The surface this binder covers is largely greasy, built from leucine, methionine and aromatic side chains on the target's helices. Around it lie polar groups and positive charges from arginine and lysine. The target is the HTH lysR-type domain-containing protein from Enterobacterales, and the sequence shown may be one domain of it. Domains of this family typically bind DNA.

Target sequence: MKRPDYRTLQALDAVIRERGFERAAQKLCITQSAVSQRIKQLENMFGQPLLVRTVPPRPTEQGQKLLALLRRLNCWRKSGWAMNKPARRRCCCRWR

Starting binder, 85 residues: MNNKSSKKSSQAILNEMLKFLDVMEPAAEAAENGESKERARKKMEEAYRKMLKQIKKLVKGNPDLFELFISLAEEKYEPFTKALK

Modelled complex:
């Protein structure tokens, strides 16, 4: 089975963490239009918006749940089989 | 459109995966703190199997959602259970 394309999830996370589409694009080394397209693709799969385009952008309720899930999964993987390694905080829990 | 169906399914899938983590994280912590690894592994396997069963029902007919969530669950869960064997 092919690995899923996590770039849509990375784009959403980056926009929220960087508090803007331009900063997210810079972080991901892609264009702003590519960030927007990846987020639109993700929202289409969910059938609903995952962020609100305020200044700064804010996640919707479902966007918040999705981001929380991803961060817990990523931190869990980083710590091996336990989540209680505080020296390796959320910064080290980024997507690949 | 299928947006109404996709919205309902994605919400339910997120909830099922969060429920799974609510079981899995305390079980992993207990095993790390010296409780039985075998008991922790059984709890986690049961919770994982239950979550997969529900997700497979919820993403029926939506292969993009299936690929995203099932792959996330397998990618994060499988290495963890190997560490517990």
């Amino acid at each position: 089975m092919k690995r899923p394309d996590y770039r849509t999830l990375q784009a959403l996370d980056a926009v929220i963490r960087e508090r803007g589409f331009e900063r997210a694009a810079q972080k991901l080394c892609i264009t702003q239009s590519a960030v927007s397209q990846r987020i639109k693709q993700l929202e289409n799969m969910f059938g609903q918006p995952l962020l609100v385009r305020t200044v700064p952008p804010r996640p919707t309720e479902q966007g918040q749940k999705l981001l929380a899930l991803l961060r817990r999964l990523n931190c869990w993987r980083k710590s091996g089989w336990a989540m209680n390694k505080p020296a390796r905080r959320r910064c080290c829990c980024r997507w690949r | 459109m299928n947006n109404k169906s996709s919205k309902k399914s994605s919400q339910a899938i997120l909830n099922e995966m969060l429920k799974f983590l609510d079981v899995m994280e305390p079980a992993a912590e207990a095993a790390e703190n010296g409780e039985s690894k075998e008991r922790a592994r059984k709890k986690m396997e049961e919770a994982y199997r239950k979550m997969l069963k529900q997700i497979k029902k919820l993403v029926k007919g939506n292969p993009d959602l299936f690929e995203l969530f099932i792959s996330l669950a397998e990618e994060k869960y499988e290495p963890f259970t190997k560490a517990l064997k």

The starting binder lays two helices, its first and its third, across this surface. From helix 1, Ser10 and Leu14 meet the target's Phe46, Leu21 lies against Leu69, Arg72 and Leu73, and Glu25 pairs its negative charge with Arg72. From helix 3, Leu68 touches the target's Leu9, Phe69 touches Phe46, and Glu75 reaches Arg3 and Tyr6. Further along, binder residues such as Phe80 rest on the target's Trp76 and Trp81.

All the structures here are models, and every verdict on binding is a forecast read from how a modelled interface scores, not a laboratory result. Each trial alters the running best, and its substitutions are kept only if the result is predicted to bind better.

## Trial 1: positions 7, 22, 32 and 80

Q: What happens with histidine in place of Lys7, tyrosine in place of Asp22 and asparagine in place of Glu32, all on helix 1, plus methionine in place of Phe80 on helix 3?

A: The group scores far below the starting design, which remains the running best. Lys7 had a backbone hydrogen bond with the target's Phe46, Asp22 a salt bridge with Arg72, and Glu32 and Phe80 contacts with Trp81. The model no longer places the binder reliably, so no new contacts can be read. Losing the negative charge opposite Arg72 may contribute, but four changes came together.

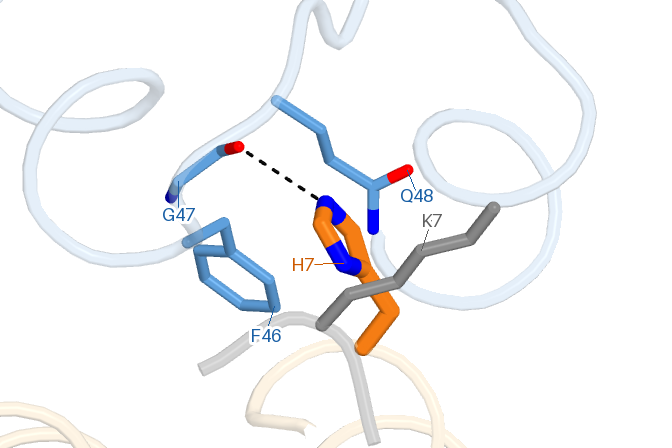
Histidine in place of Lys7, with the old side chain gray, the new one orange and the target's Phe46, Gly47 and Gln48 blue. Here and below, any dashes link polar atoms that lie close in one sampled model; the text goes by what most predictions agree on, which may be fewer bonds.

## Trial 2: position 3

Q: Does arginine in place of Asn3, near the start of helix 1, change anything?

A: Hardly: the modelled interaction is about as strong as before, and the substitution is not carried forward. Asn3 rests on the target's Gly47, and so does arginine. Glycine has no side chain to offer, which probably leaves little for the longer, charged residue to exploit.

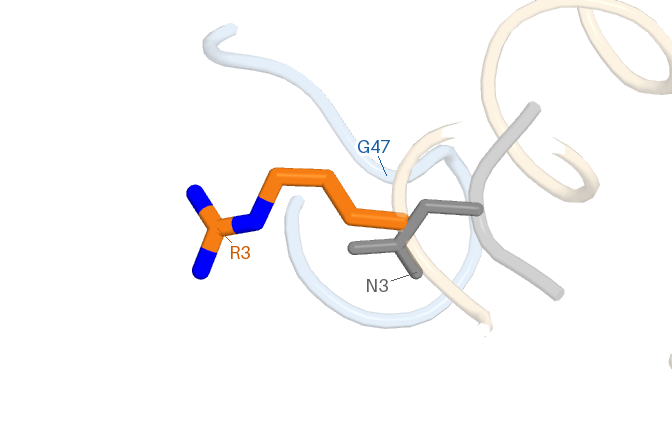
Arginine in place of Asn3, beside the target's Gly47.

## Trial 3: positions 11 and 71

Q: How does the design fare with leucine in place of Gln11 on helix 1 and threonine in place of Ser71 on helix 3?

A: It is predicted to bind worse, and the running best stands. Gln11 lay against the target's Gln62, whereas leucine lies against Lys65, perhaps a poorer match of greasy with charged. Threonine keeps serine's contact with Pro4. Elsewhere, Lys7 and Ser10 lose their hydrogen bonds to the backbone of Phe46. The pair is not separated, so neither change can be blamed.

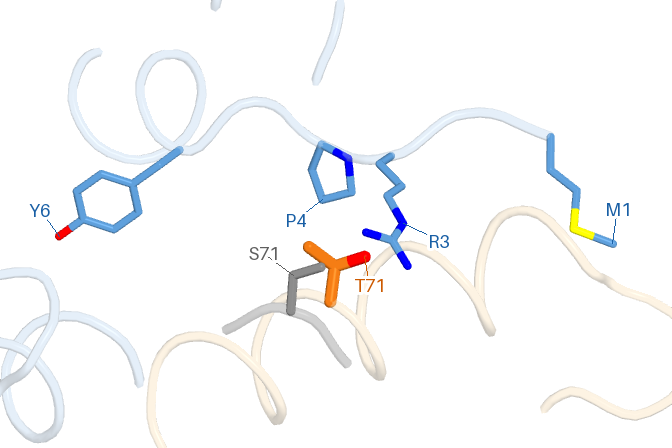
Threonine in place of Ser71, near the target's Met1, Arg3, Pro4 and Tyr6.

## Trial 4: positions 3, 28, 69 and 76

Q: What do arginine in place of Asn3 and methionine in place of Ala28 on helix 1 do, combined with valine in place of Phe69 and asparagine in place of Lys76 on helix 3?

A: The modelled interaction gets weaker, so nothing is kept. Methionine gains contact with the target's Trp76 and Trp81, and asparagine touches Leu73 and Trp76. Against that, arginine loses Gly47 and valine loses Phe46, possibly because it is smaller than phenylalanine and not aromatic. The whole binder also shifts, which blurs the share of each change.

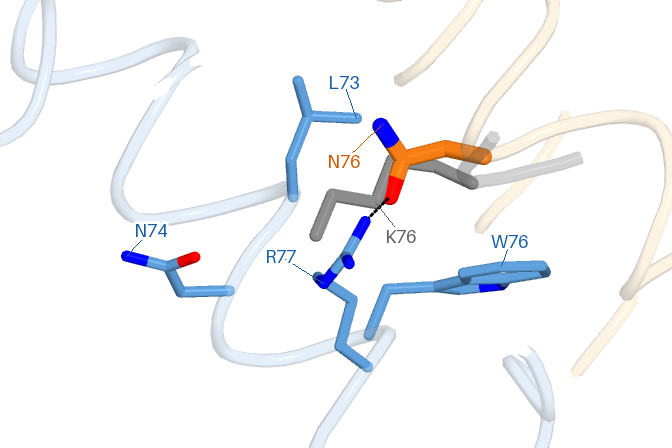
Asparagine in place of Lys76, near the target's Leu73, Asn74, Trp76 and Arg77.

## Trial 5: positions 3, 10, 25 and 71

Q: Can the binder take phenylalanine in place of Asn3, methionine in place of Ser10 and phenylalanine in place of Glu25 on helix 1, with tyrosine in place of Ser71 on helix 3?

A: This version scores far below the running best, which is unchanged. Ser10 had hydrogen bonds to the backbone of the target's Phe46 and to Gln48, and Glu25 had a salt bridge with Arg72. No dependable placement emerges for the new side chains. Methionine and phenylalanine cannot replace those polar and charged links, a plausible part of the loss.

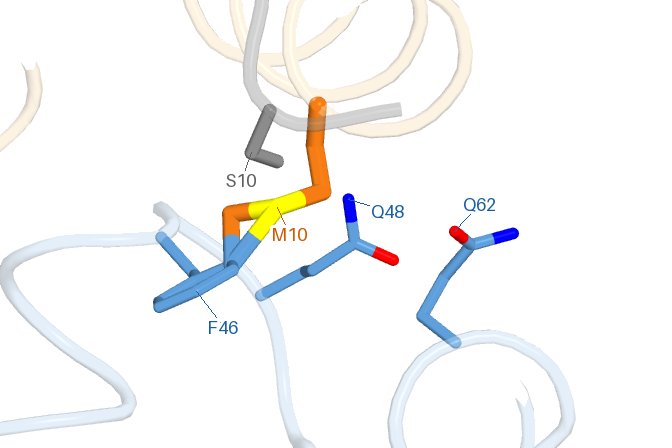
Methionine in place of Ser10, near the target's Phe46, Gln48 and Gln62.

## Trial 6: positions 10, 11, 24 and 80

Q: And with glycine in place of Ser10, isoleucine in place of Gln11 and glutamine in place of Met24 on helix 1, plus valine in place of Phe80 on helix 3?

A: Binding is predicted to be much worse, and the earlier design is retained. Ser10 held the target's Phe46 and Gln48, Gln11 touched Gln62, and Met24 and Phe80 both covered Trp76. The modelled complex becomes too uncertain to say what replaces them. Glycine has no side chain with which to make serine's hydrogen bonds, one likely cost among four changes.

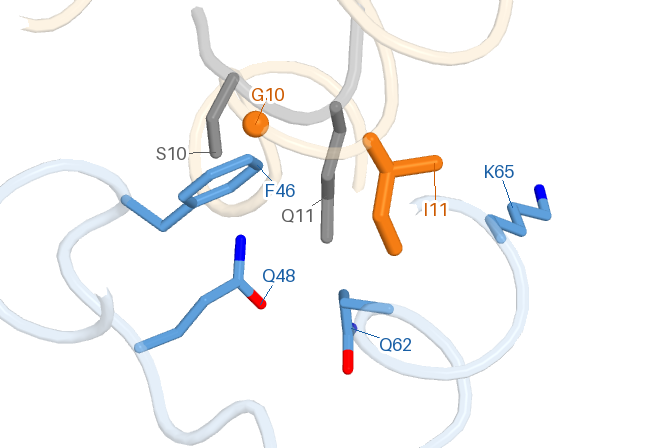
Glycine in place of Ser10 and isoleucine in place of Gln11, near the target's Phe46, Gln48, Gln62 and Lys65.

## Trial 7: positions 66 and 69

Q: On helix 3, what follows from tyrosine in place of Phe66 and histidine in place of Phe69?

A: The modelled interaction gets far weaker, and the running best stays. Phe66 had no lasting contact with the target, while Phe69 sat against the target's Phe46. The altered binder has no trustworthy position. Histidine is more polar than phenylalanine and may suit that greasy neighbour less well, though the two changes were not tested apart.

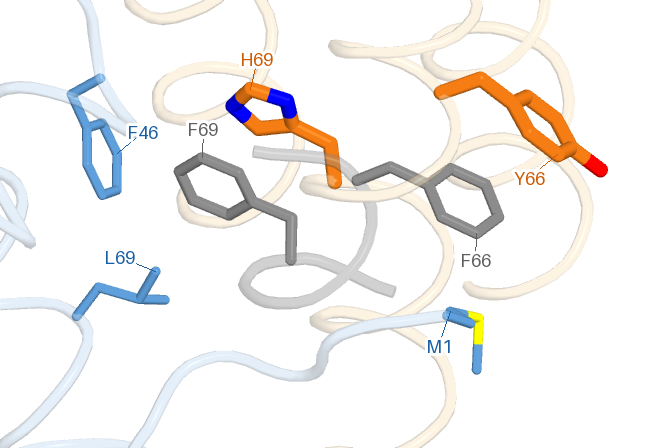
Histidine in place of Phe69 and tyrosine in place of Phe66, near the target's Met1, Phe46 and Leu69.

## Trial 8: position 75

Q: What if one acid replaces another, with aspartate in place of Glu75 on helix 3?

A: The design is predicted to bind better and becomes the running best. Glu75 had a salt bridge with the target's Arg3 and a hydrogen bond to Tyr6. Aspartate keeps the bond to Tyr6 and also touches Pro4, but the salt bridge is gone. The shorter acid may simply fit closer to Tyr6; the contacts alone do not settle why losing a charge pair should help.

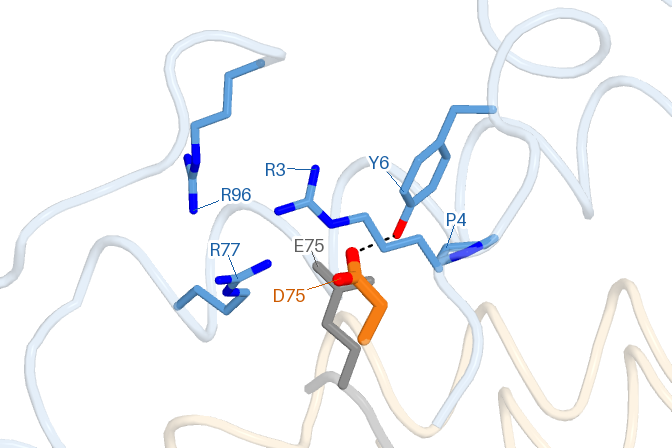
Aspartate in place of Glu75, near the target's Arg3, Pro4, Tyr6, Arg77 and Arg96.

## Trial 9: positions 6 and 22

Q: On helix 1, what do lysine in place of Ser6 and serine in place of Asp22 do together?

A: They score above the running best, and both are carried forward. Ser6 only grazed the target; lysine's side chain forms a hydrogen bond to the backbone of Asn44 and rests on Gly47. Serine, by contrast, gives up Asp22's salt bridge and merely brushes Arg72. The longer, polar lysine may more than repay that loss, but the pair was not split.

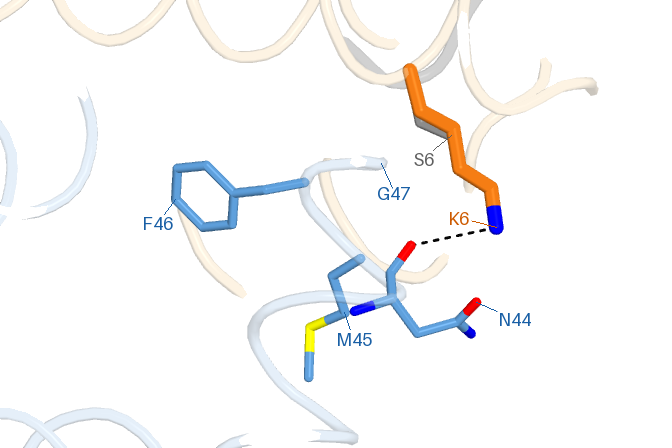
Lysine in place of Ser6, near the target's Asn44, Met45, Phe46 and Gly47.

## Trial 10: positions 7, 17, 69 and 83

Q: How do isoleucine in place of Lys7 and glutamate in place of Met17 on helix 1 fare, along with tyrosine in place of Phe69 and valine in place of Ala83 on helix 3?

A: Much worse than the running best, by prediction, so all four are dropped. Met17 covered the target's Leu69, Phe69 covered Phe46, and Lys7 shared a backbone hydrogen bond with Phe46; Ala83 made only slight contact. The new arrangement cannot be modelled with confidence. A charged glutamate facing greasy Leu69 is a likely problem, though not an isolated one.

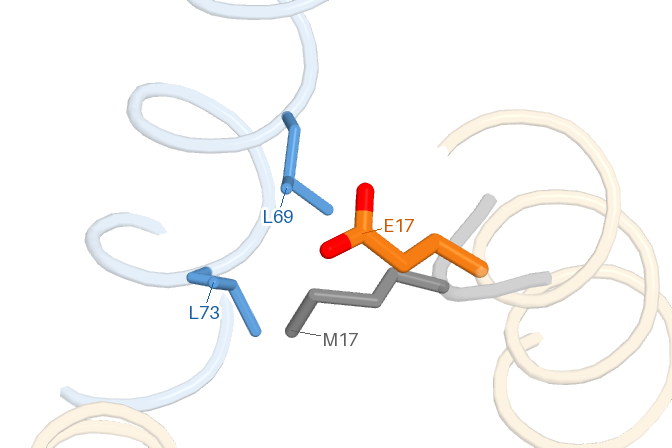
Glutamate in place of Met17, laid onto the earlier design's pose, near the target's Leu69 and Leu73.

## Trial 11: positions 11, 21, 69 and 74

Q: What comes of leucine in place of Gln11 and arginine in place of Leu21 on helix 1, with lysine in place of Phe69 and isoleucine in place of Glu74 on helix 3?

A: The modelled interaction weakens greatly, and the running best holds. Leu21 lay across the target's Leu69, Arg72 and Leu73, Phe69 on Phe46, and Gln11 on Gln62, while Glu74 scarcely met Met1. Once again the model finds no convincing fit. Arginine at position 21 would bring positive charge towards Arg72, which may repel it.

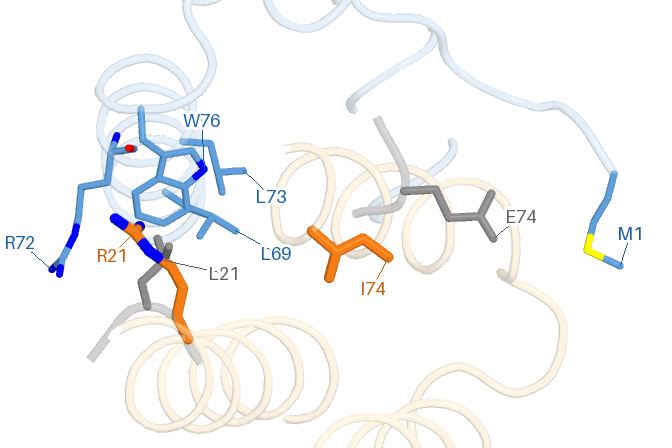
Arginine in place of Leu21 and isoleucine in place of Glu74, near the target's Met1, Leu69, Arg72, Leu73 and Trp76.

## Trial 12: positions 11, 31, 68 and 84

Q: Does the binder tolerate valine in place of Gln11 and proline in place of Ala31 on helix 1, plus lysine in place of Leu68 and tyrosine in place of Leu84 on helix 3?

A: Not in the model: it scores far below the running best, which is kept. Leu68 touched the target's Leu9, Ala31 and Leu84 touched Trp81, and Gln11 touched Gln62. None of the replacements can be placed securely. Lysine puts a charge where leucine met a greasy side chain, a probable contributor among the four.

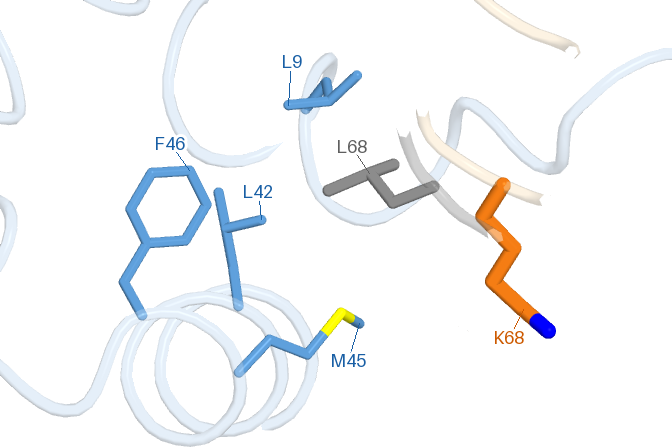
Lysine in place of Leu68, laid onto the earlier design's pose, near the target's Leu9, Leu42, Met45 and Phe46.

## Trial 13: positions 6, 31, 65 and 76

Q: What about glutamine in place of Lys6 and valine in place of Ala31 on helix 1, with tyrosine in place of Leu65 and leucine in place of Lys76 on helix 3?

A: It is predicted to bind far worse, leaving the running best as it was. Glutamine keeps both of Lys6's contacts, with the target's Asn44 and Gly47. Valine loses Trp81, and tyrosine merely skims Met45. Leucine touches Leu69 and Leu73, escaping Lys76's like-charge clash with Arg77, but it cannot make the old hydrogen bond to Asn74, a possible cost. The binder also shifts, so the blame stays shared.

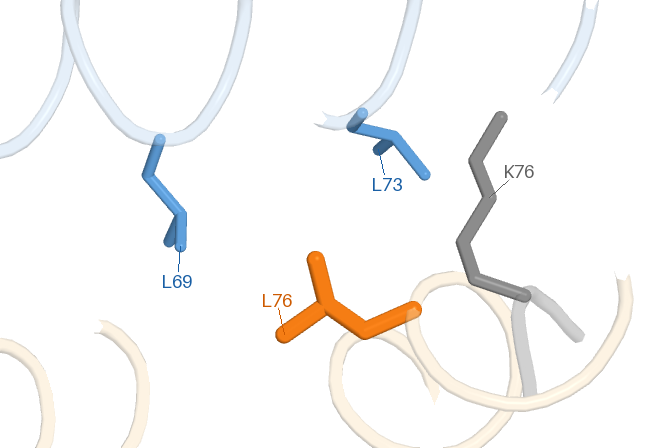
Leucine in place of Lys76, with the old binder laid onto the new pose, near the target's Leu69 and Leu73.

## Trial 14: positions 3, 25, 69 and 74

Q: What is the effect of serine in place of Asn3 and lysine in place of Glu25 on helix 1, together with tyrosine in place of Phe69 and isoleucine in place of Glu74 on helix 3?

A: A large predicted loss, and no change to the running best. Glu25 had a salt bridge with the target's Arg72, Asn3 lay on Gly47, Phe69 lay on Phe46, and Glu74 barely reached Met1. The new contacts cannot be read with any confidence. Lysine swaps attraction to Arg72 for likely repulsion, which may explain part of the fall.

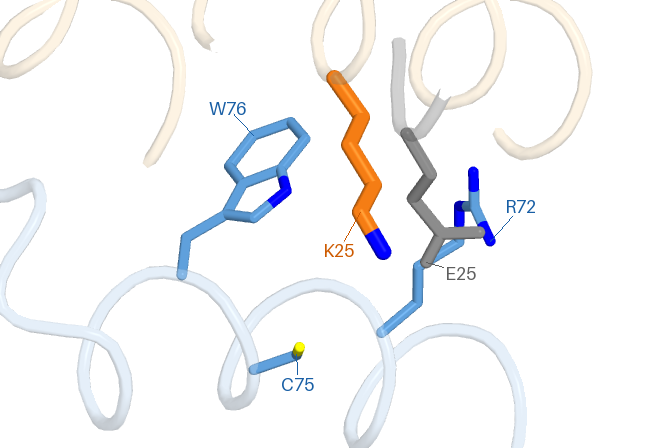
Lysine in place of Glu25, near the target's Arg72, Cys75 and Trp76.

## Trial 15: position 7

Q: Taken alone, what does histidine in place of Lys7 do on helix 1?

A: It scores below the running best, so lysine stays. Yet the contacts look no poorer: the backbone hydrogen bond with the target's Phe46 remains, and histidine adds a hydrogen bond to Gln48, which lysine only touched. Nothing in these contacts accounts for the drop.

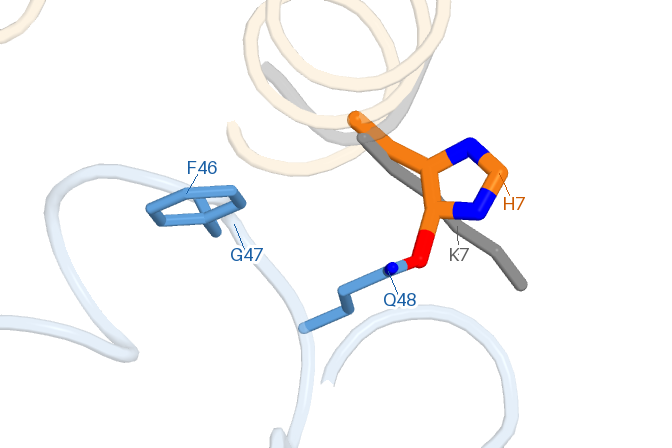
Histidine in place of Lys7, near the target's Phe46, Gly47 and Gln48.

## Trial 16: positions 18, 76, 79 and 80

Q: What happens with alanine in place of Leu18 on helix 1, and glutamine in place of Lys76, alanine in place of Pro79 and isoleucine in place of Phe80 on helix 3?

A: The modelled interaction gets stronger, and all four join the running best. Alanine 18 only brushes the target's Leu69, and isoleucine gives up Trp76 and Trp81. Glutamine, however, has hydrogen bonds to Asn74's side chain and backbone. Being neutral, it also avoids Lys76's like charge near Arg77, a plausible gain. The binder shifts, and its Asn62 now reaches the backbone of the target's Met45, so the credit remains shared.

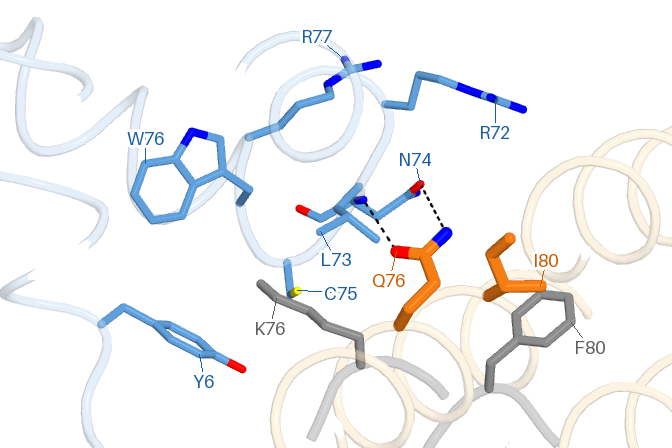
Glutamine in place of Lys76 and isoleucine in place of Phe80, near the target's Tyr6, Arg72, Leu73, Asn74, Cys75, Trp76 and Arg77.

## Trial 17: position 7

Q: Is arginine in place of Lys7 on helix 1 any different?

A: Barely, by prediction: it scores level with the running best, and lysine is retained. Both residues touch the target's Gln48, and with arginine a backbone hydrogen bond with Phe46 appears as well. The two side chains share a positive charge, which may be why the exchange matters so little.

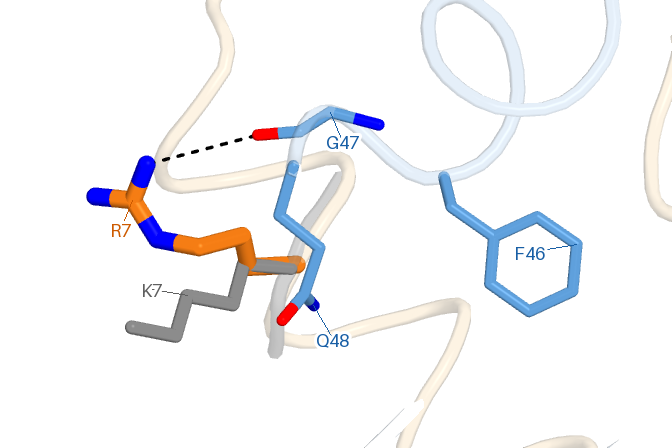
Arginine in place of Lys7, near the target's Phe46, Gly47 and Gln48.

## Trial 18: positions 3, 7, 11 and 26

Q: On helix 1, what do arginine in place of Asn3, arginine in place of Lys7, isoleucine in place of Gln11 and alanine in place of Pro26 achieve together?

A: They are predicted to bind better than the running best and are all carried forward. Arginine 3 keeps the contact with the target's Gly47, and arginine 7 makes only light contact. Isoleucine rests firmly on Gln62, which Gln11 only grazed, perhaps through its greasy bulk. Position 26 touches nothing before or after. The two arginines changed little when tried alone on earlier designs, but that does not show which member of this group matters.

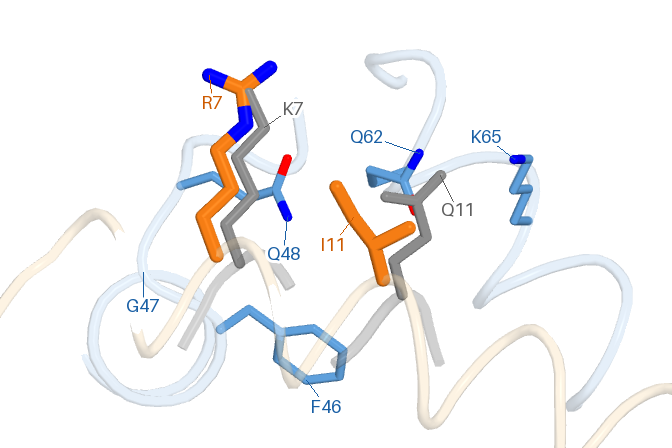
Arginine in place of Lys7 and isoleucine in place of Gln11, near the target's Phe46, Gly47, Gln48, Gln62 and Lys65.

## Trial 19: position 68

Q: Can a larger greasy residue do better, with phenylalanine in place of Leu68 on helix 3?

A: No; the modelled interaction becomes far weaker, and the running best keeps its leucine. Leu68 touched the target's Tyr6, Leu9 and Met45. Phenylalanine holds Leu9 and Met45 and adds Leu42 and Phe46, but loses Tyr6. Nearby, the binder's Asp64 loses Met45 and its Asn62 loses a hydrogen bond to that residue's backbone. The bulkier ring may crowd its neighbours.

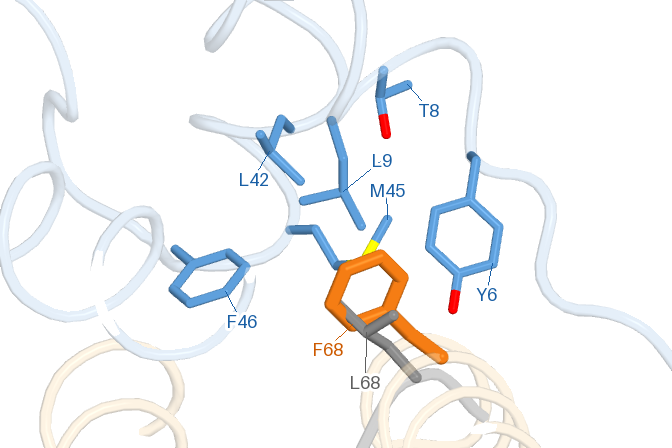
Phenylalanine in place of Leu68, near the target's Tyr6, Thr8, Leu9, Leu42, Met45 and Phe46.

## The best design and what the target wants

The overall best is the design reached in trial 18, which is predicted to bind far better than the starting one.

Final binder: MNRKSKRKSSIAILNEMAKFLSVMEAAAEAAENGESKERARKKMEEAYRKMLKQIKKLVKGNPDLFELFISLAEDQYEAITKALK

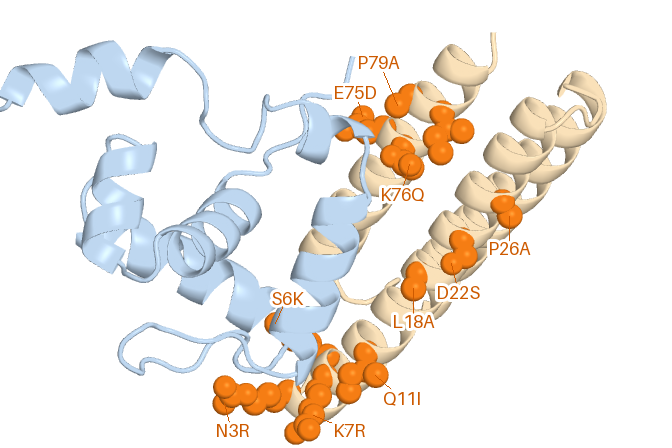
The whole final complex, with the target pale blue, the binder pale orange and the side chains that differ from the start shown as orange spheres.

What, then, do the predictions favor against this target? At the greasy centre, they favor leucine at position 68, against the target's Tyr6, Leu9 and Met45. Phenylalanine there is much worse on its own, and lysine appears only in a failing group. Phe69, facing the target's Phe46, is best left alone: valine, histidine, tyrosine and lysine all occur in losing groups, though none was tested singly. Leu14, Met17 and Leu21 continue the greasy contact towards Leu69, where added charge looks risky.

Around that centre, polarity and charge need matching. Aspartate at position 75 is the clearest gain, since it was tested alone and still bonds to Tyr6. Glu25 suits the positive Arg72, and Ser10 suits Phe46's backbone and Gln48; replacements at both positions appear only in failing groups. Lysine at 6 and glutamine at 76 arrive in improving groups and make hydrogen bonds at Asn44 and Asn74, so they are sensible choices without being proven causes.

Some positions are more forgiving or remain unsettled. Asparagine and arginine are nearly equal at 3, as are lysine and arginine at 7, where histidine is worse. Isoleucine at 11 belongs to one failing group and one improving group, so its value depends on its company or is hidden by it. The salt bridges lost at positions 22 and 75 did not prevent gains, so a charge pair is not worth keeping at any price. Above all, the predictions advise against oversized rings at 68, charge against the greasy centre, and positive charge beside Arg72.